# Minibinder mutations against a LuxR family response regulator

This site on a LuxR family DNA-binding response regulator mixes hydrophobic side chains, exposed backbone and charged groups. A binder has to cover the nonpolar surface while replacing the hydrogen bonds that polar atoms otherwise make with water.

Target sequence: MSLTVVLAEDSPLMRDGLVGVLTRFGHRVVAAVDDAEALISAVREHGPDIAVTDVRMPPDNTDDGLRAAVALRHEYPTLPVLVLSQYIEQSYAAHLLDLGSDTGVGYLLKDRVSAVGEFVDAVAQVAAGATVIDPEVVRQLLNRRRDPLQRLTPREREVLALMAEGRTNAAIARELYVTEAAVNKHVSNILQKLDLHLDGLGHRRVLAVLTYLRA

The 93-residue helical minibinder starts as: ESDRERFRKLANRLSRRIWKLIFRLIDVLDANPDISPSRERQVIALIKRLTDKWQELQAAKKDPNYKFSDAIGAALLAEQAEFQAEAARLAAQ

Here is the predicted structure of the unmutated complex.
């Protein structure tokens, strides 16, 4: 069965690889884009059989692709959506599952896409209305209970490590070649994931650093 | 409508419900850092049973020799109801 696909992936190598894989298995990638706004525009323009998107894309490189997928499901309740993630964000994954009961949804870890057969099968199953979630999601969610830092993505851990060196958000942004807005979002996510409550001006940032240093 | 298509539709519906229960149970663990070891083990065991059932359903959808019947469908629905009841009991503790 040939499917029309809108693909959103900001890594050029991964994007080209996914287009090649989908094309080799008889599907037609009608648009391959690299940011969340272009994803929404392409879905509106092409009316694809399925949208496939990365979680982390410009402008913020945090969860913009996932937010776009949720927005697309609101606008197009029957649109099958497959989300690819290096790490899981439980609240957004759960929200995606709550949108429409008979519409395909998928949430795969990017490590799975190197298994070409599994990726192509997931695309076909989600387009046909299946719910396909990578079982490794369960392992990652359970593991984060044992170590607070396990709740952090590698990027968030990298940001936290630089915070522990005393760097400002602006300096971290320069080091990581991202916007300061993206760093601010990473810092906010770090504080939320470490369950650091409001207690004054800068105390949460200090507590996050102490959590990192004590691990 | 073929038995295979009837099964596919049921399996898809059950798969979504299974994943909703899995995430709710993980929420129970996250909301209860002081959870008793016995309750924690029961929650984790149910999560593993749900994950195993989901994988079983996926394998059955791919098995060209799988034979679906009304009796199997009824058993699957009853099992799902049992999963939901157990999840609700563990969440209420």
């Amino acid at each position: 069965m040939s499917l029309t696909v809108v693909l959103a992936e900001d890594s050029p190598l991964m994007r080209d690889g996914l287009v090649g894989v989908l094309t080799r298995f008889g599907h037609r990638v009608v648009a391959a884009v690299d940011d969340a706004e272009a994803l929404i525009s392409a879905v509106r323009e092409h009316g694809p059989d399925i949208a496939v998107t990365d979680v982390r894309m410009p402008p913020d490189n945090t969860d913009d692709g996932l937010r776009a997928a949720v927005a697309l499901r609101h606008e197009y309740p029957t649109l099958p959506v497959l989300v690819l993630s290096q790490y899981i964000e439980q609240s957004y994954a759960a929200h995606l599952l709550d949108l429409g009961s008979d519409t395909g949804v998928g949430y795969l870890l990017k490590d799975r896409v190197s298994a070409v057969g599994e990726f192509v099968d997931a695309v076909a199953q989600v387009a046909a209305g299946a719910t396909v979630i990578d079982p490794e999601v369960v392992r990652q969610l359970l593991n984060r209970r044992r170590d607070p830092l396990q709740r952090l993505t590698p990027r968030e851990r990298e940001v936290l490590a630089l915070m522990a060196e005393g760097r400002t958000n602006a300096a971290i942004a320069r080091e990581l070649y991202v916007t300061e807005a993206a760093v601010n979002k990473h810092v906010s996510n770090i504080l939320q994931k470490l369950d650091l409550h409001l207690d004054g001006l800068g105390h949460r940032r200090v507590l996050a650093v102490l959590t990192y240093l004590r691990a | 409508e073929s038995d295979r298509e009837r099964f596919r539709k049921l399996a898809n519906r059950l798969s979504r419900r299974i994943w909703k229960l899995i995430f709710r149970l993980i929420d129970v663990l996250d909301a209860n850092p002081d959870i008793s070891p016995s309750r924690e083990r029961q929650v984790i065991a149910l999560i593993k049973r749900l994950t195993d059932k989901w994988q079983e359903l996926q394998a059955a959808k791919k098995d060209p020799n799988y034979k679906f019947s009304d009796a199997i469908g009824a058993a699957l629905l009853a099992e799902q109801a049992e999963f939901q009841a157990e999840a609700a009991r563990l969440a209420a503790q």

Every structure and effect on binding here is a computational prediction, not an experimental measurement. Each mutant is compared with the baseline, the best design up to that point. Mutations are always in the binder.

## N12L+R16D+K62V

Asn12 rests on the target's Ala130, Arg16 hydrogen-bonds to the backbone of its Leu97, Gly100 and Thr103, and Lys62 pairs with its Asp121. Replacing all three is expected to reduce affinity sharply. The mutant has no reliable modelled pose, so contacts cannot explain the loss, and no single mutation can be blamed.

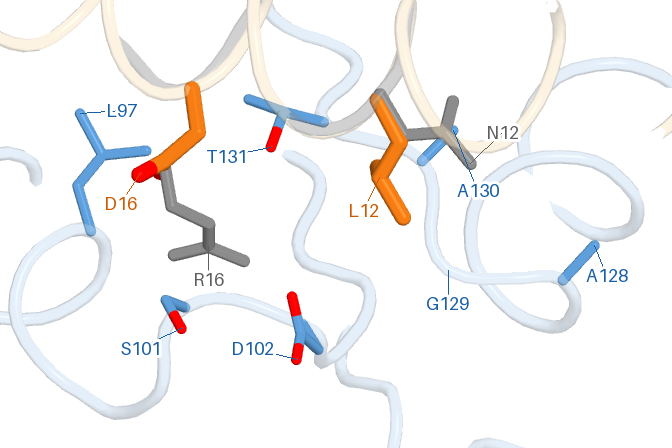
R16D and N12L overlaid on the baseline pose near target Leu97, Ser101 and Ala130, with old side chains gray, new ones orange and target residues blue. In every panel, a dashed line is a polar contact in that particular model; a bond that most other predictions lack is treated as absent in the text.

## N12D+F23Y+K62I

Asn12 and Lys62 change again, now with Phe23, which lies against the target's Gln90, Leu97, Ile133, Val137 and Leu141. A large drop in affinity is expected, and the binder cannot be placed with confidence. Burying a tyrosine hydroxyl among mostly nonpolar residues may contribute.

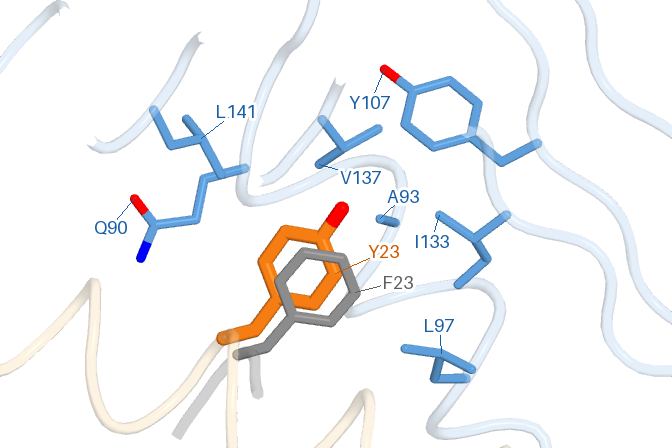
F23Y with target Gln90, Leu97, Ile133 and Leu141.

## R16P+F23V+L29V

Besides the backbone-binding Arg16 and hydrophobic Phe23, this mutant replaces Leu29, which contacts target Arg145. The combination is expected to reduce affinity greatly. No trustworthy pose emerges, although proline, lacking a backbone NH, could plausibly disrupt the binder's first helix.

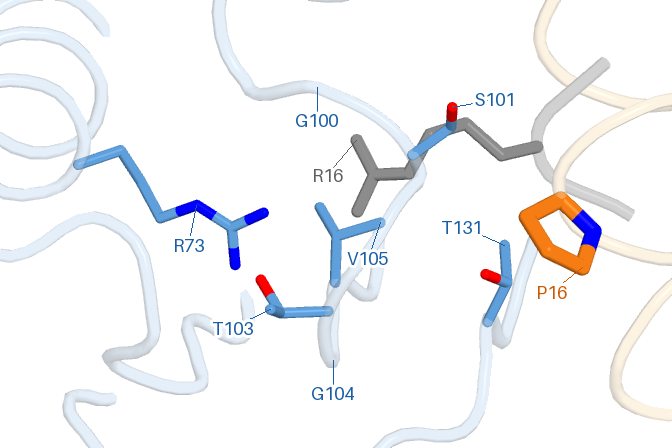
R16P with target Arg73, Gly100, Ser101 and Thr103.

## L21R

Leu21, on the first helix, has no consistent contact with the target. Arginine here is expected to leave affinity about the same. It makes no lasting contact either, which probably explains the tolerance. Elsewhere, binder Ile44 meets target Leu142, and binder Lys20 loses its salt bridge to target Asp98.

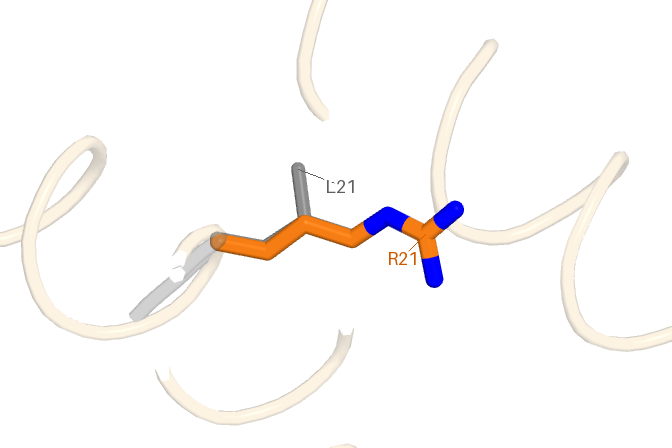
L21R, with no target residue near enough to be drawn.

## F23I

Phe23, spanning the target surface from Gln90 to Leu141, now changes alone. Little change in affinity is predicted. Of the old partners, Ile23 keeps only Leu97, while binder Arg16 gains a hydrogen bond to target Thr131 and binder Ile47 reaches target Leu142. These additions may offset the missing ring.

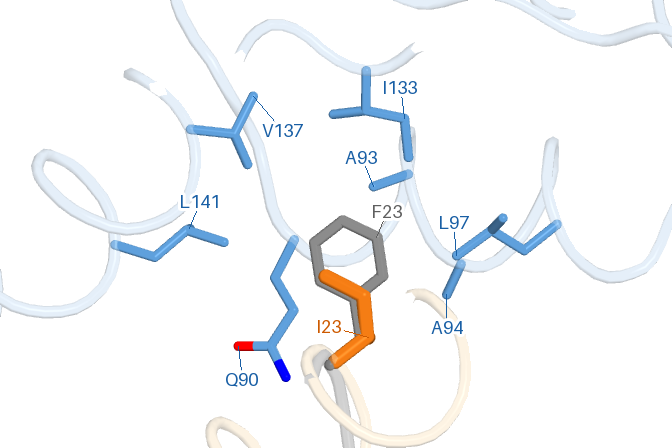
F23I with target Gln90, Leu97, Ile133 and Leu141.

## W19I

Trp19, on the first helix, covers the target's Leu97, Ile133 and Val138. The mutation is expected to reduce affinity. Ile19 touches Leu97, Thr131 and Ile133 but no longer Val138, and binder Trp54 loses its hydrogen bond to the Thr131 backbone. Other binder residues add contacts, including Ile22 with Val138, but apparently cannot replace the broad indole.

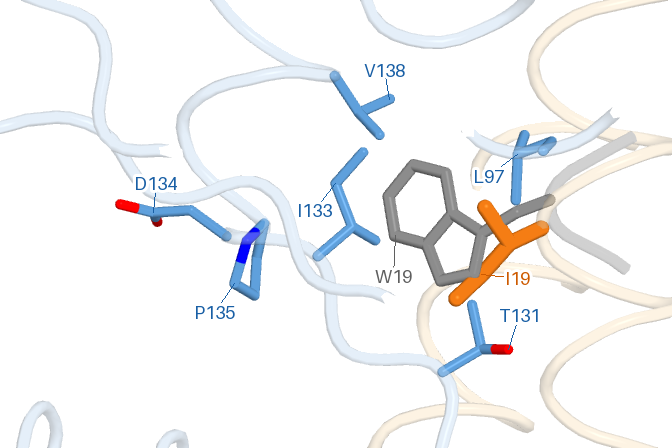
W19I with target Leu97, Thr131, Ile133 and Val138.

## R16K+A74E

Arg16 binds target backbone but sits near the like charge of target Arg73, while Ala74, on the third helix, has no stable target contact. Predicted affinity hardly moves, so the starting design remains the baseline. Lys16 bonds to the backbone of Gly100 and Ser101, perhaps standing in for arginine. Glu74 stays out of the interface, and the Lys20 salt bridge is lost.

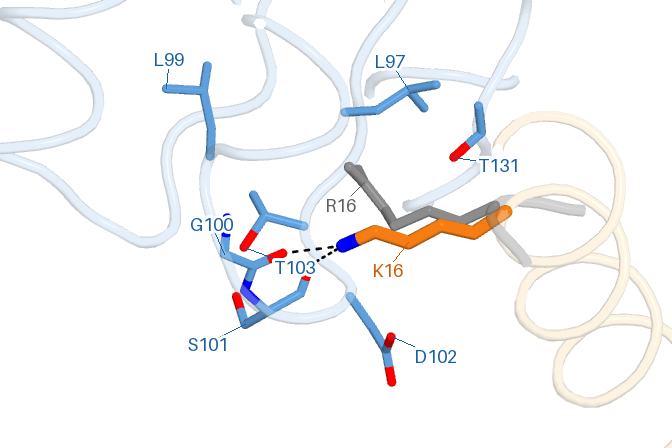
R16K with target Leu97, Gly100 and Ser101.

## R16H

Arg16, with its backbone hydrogen bonds and its contact with target Ser101, now becomes histidine. This is expected to enhance affinity, and the mutant becomes the baseline. His16 bonds to the backbone of target Leu97 and Gly100 and lies against both residues and Ser101. Binder Asn12 gains a hydrogen bond to the target's Ala128 backbone, while Phe23 loses one to target Gln90. A compact, largely neutral ring may suit this loop better than a flexible cation near Arg73.

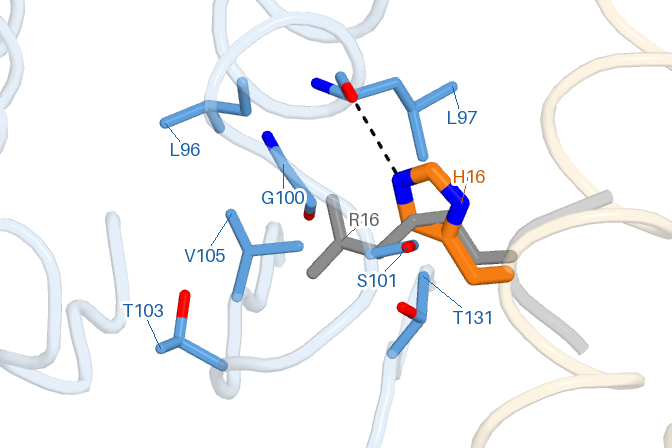
R16H with target Leu97, Gly100 and Ser101.

## K48Y+T51V

On the second helix, Lys48 has no regular partner and Thr51 only grazes target Pro135. Affinity is expected to rise, and both mutations carry forward. Tyr48 leans on target Leu142, and Val51 on Pro135 and Val138. Covering more nonpolar surface is the likely benefit, though the share of each mutation is unknown.

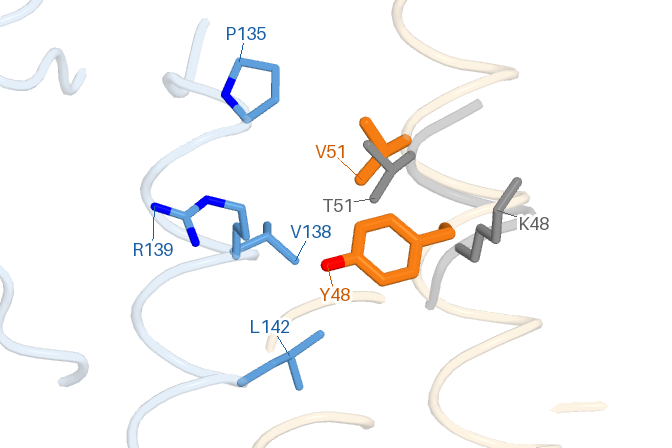
K48Y and T51V with target Pro135, Val138, Arg139 and Leu142.

## H16Y+D30N+V51M

His16 sits at the target's Gly100 loop, Asp30 brushes its Gln90 and Arg145, and Val51 contacts its Pro135 and Val138. Together the mutations are expected to enhance affinity, giving a new baseline. Tyr16 keeps the Leu97 backbone bond, Asn30 hydrogen-bonds to Gln90, and Met51 retains valine's partners. Binder Ile22, Phe23 and Ile26 all gain contact with Val138. Closer packing and the new hydrogen bond could both contribute.

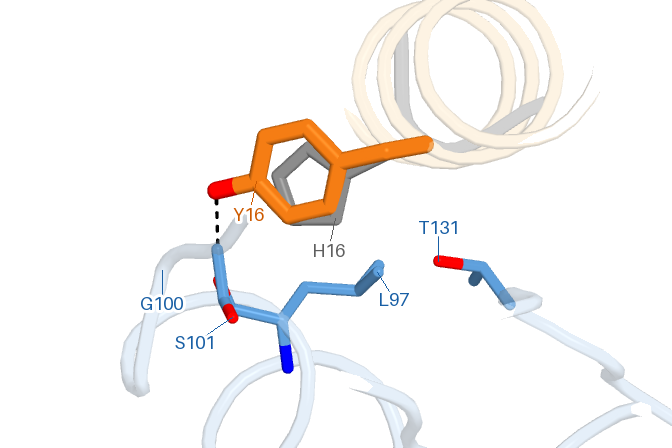
H16Y with target Leu97, Gly100, Ser101 and Thr131.

## K20R

Lys20 lies across target Leu97 and forms a salt bridge with Asp98. No appreciable change in affinity is expected, and lysine stays. Arg20 preserves both interactions and adds a bond to the Leu97 backbone, while binder Phe23 loses touch with target Leu141. Either cation seems adequate.

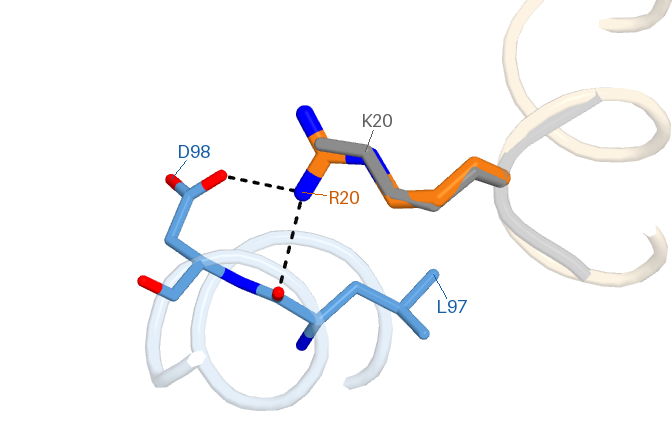
K20R with target Leu97 and Asp98.

## Y16H

Tyr16, resting on target Leu97 and Gly100, reverts to histidine. Affinity is predicted to hold steady, and the baseline keeps tyrosine. His16 regains the Gly100 backbone bond and also touches Ser101 and Thr131, while binder Tyr48 leaves target Arg139. The two rings appear interchangeable, suggesting that the earlier gain owes more to D30N, V51M or both.

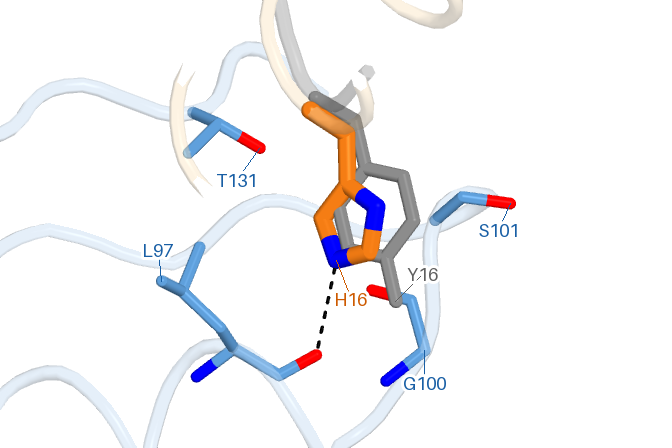
Y16H with target Leu97, Gly100, Ser101 and Thr131.

## N12Y+E40Q+W54K

Asn12 bonds to the target's Ala128 backbone, and Glu40 pairs with its Arg145. Trp54 bonds to the target's Thr131 backbone and covers Val132 and Pro135. This mutant is expected to reduce affinity severely. Tyr12 touches Ala128 and Ala130 without the hydrogen bond, Gln40 scarcely reaches Arg145, and Lys54 has no persistent contact. Binder Arg8 also loses its bond to Ala128, and Phe23 and Ile26 lose some packing. Removing several anchors at once probably explains the result.

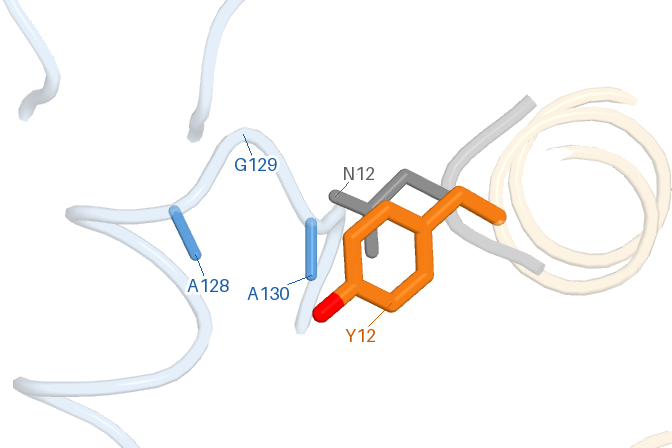
N12Y with target Ala128, Gly129 and Ala130.

## K62T

Lys62, on the second helix, forms a salt bridge with target Asp121. Threonine is expected to leave affinity essentially unchanged and is not adopted. Thr62 only skims target Gln125, so the bridge seems dispensable, as exposed ion pairs often are.

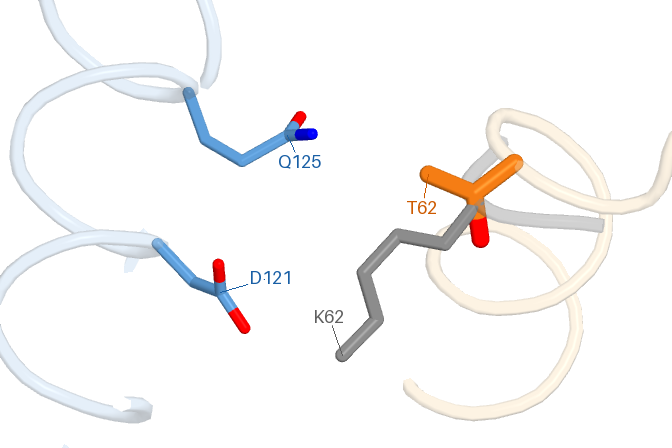
K62T with target Asp121 and Gln125.

## K20F+L29D

Lys20 pairs with target Asp98, while Leu29 lies against target Arg145 and hydrogen-bonds to it through the binder backbone. The expected result is a steep reduction in affinity. Phe20 keeps only the Leu97 contact, Asp29 forms a salt bridge with Arg145, and the binder shifts. Its Arg8 and Asn12 give up their Ala128 backbone bonds for other contacts. The new ion pair apparently cannot make up for the lost interactions and altered fit.

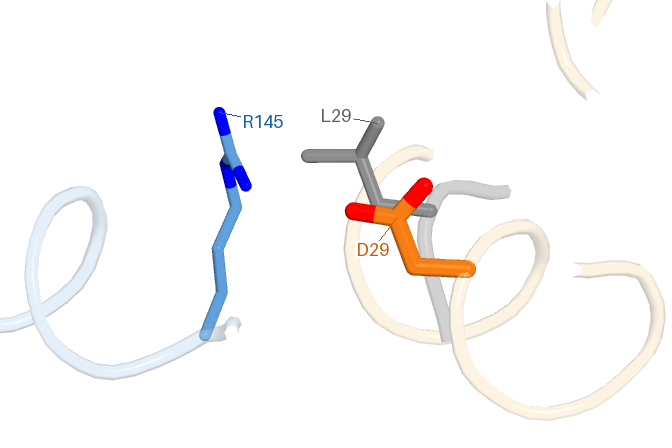
L29D with target Arg145, the baseline binder overlaid on the mutant's pose.

## The design with R16Y+D30N+K48Y+T51M

The best design overall is the baseline reached with H16Y+D30N+V51M. Its modelled interface is confident, and its mutations together are expected to enhance affinity greatly over the start.

Final sequence: ESDRERFRKLANRLSYRIWKLIFRLIDVLNANPDISPSRERQVIALIYRLMDKWQELQAAKKDPNYKFSDAIGAALLAEQAEFQAEAARLAAQ

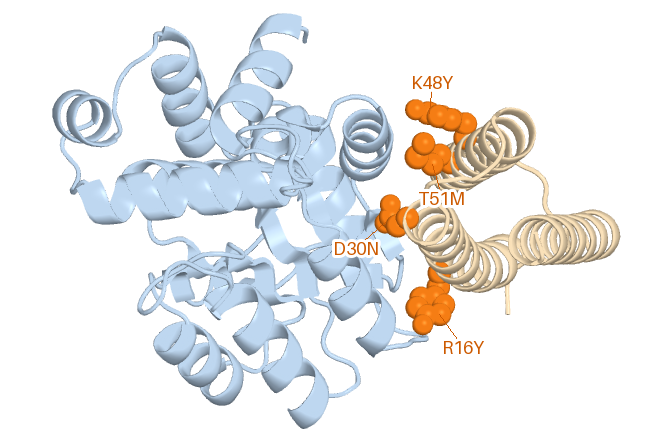
The final complex, with the target pale blue, the binder pale orange and side chains that differ from the start as orange spheres.

## What the target wants from a binder

The predictions favor two helices covering the target's Leu97, Ile133, Pro135, Val138 and Leu142. On the binder's first helix, this means a large aromatic at Trp19, a hydrophobic residue such as phenylalanine or isoleucine at 23, and histidine or tyrosine at 16. On the second, they favor Tyr48 together with valine or methionine at 51, alongside Trp54.

Around this core, the favored binder hydrogen-bonds to target backbone through Arg8, Asn12, Tyr16 and Trp54, and to target Gln90 through Asp27 and Asn30. It offers lysine or arginine at 20 to target Asp98, and Glu40 and Leu29 to target Arg145. Positions 21 and 62 appear tolerant.

The predictions argue against shrinking Trp19 to isoleucine. They also disfavor proline or aspartate at 16, aspartate at 29 with phenylalanine at 20, and joint replacement of Asn12, Glu40 and Trp54, although these warnings rest only on combined mutations.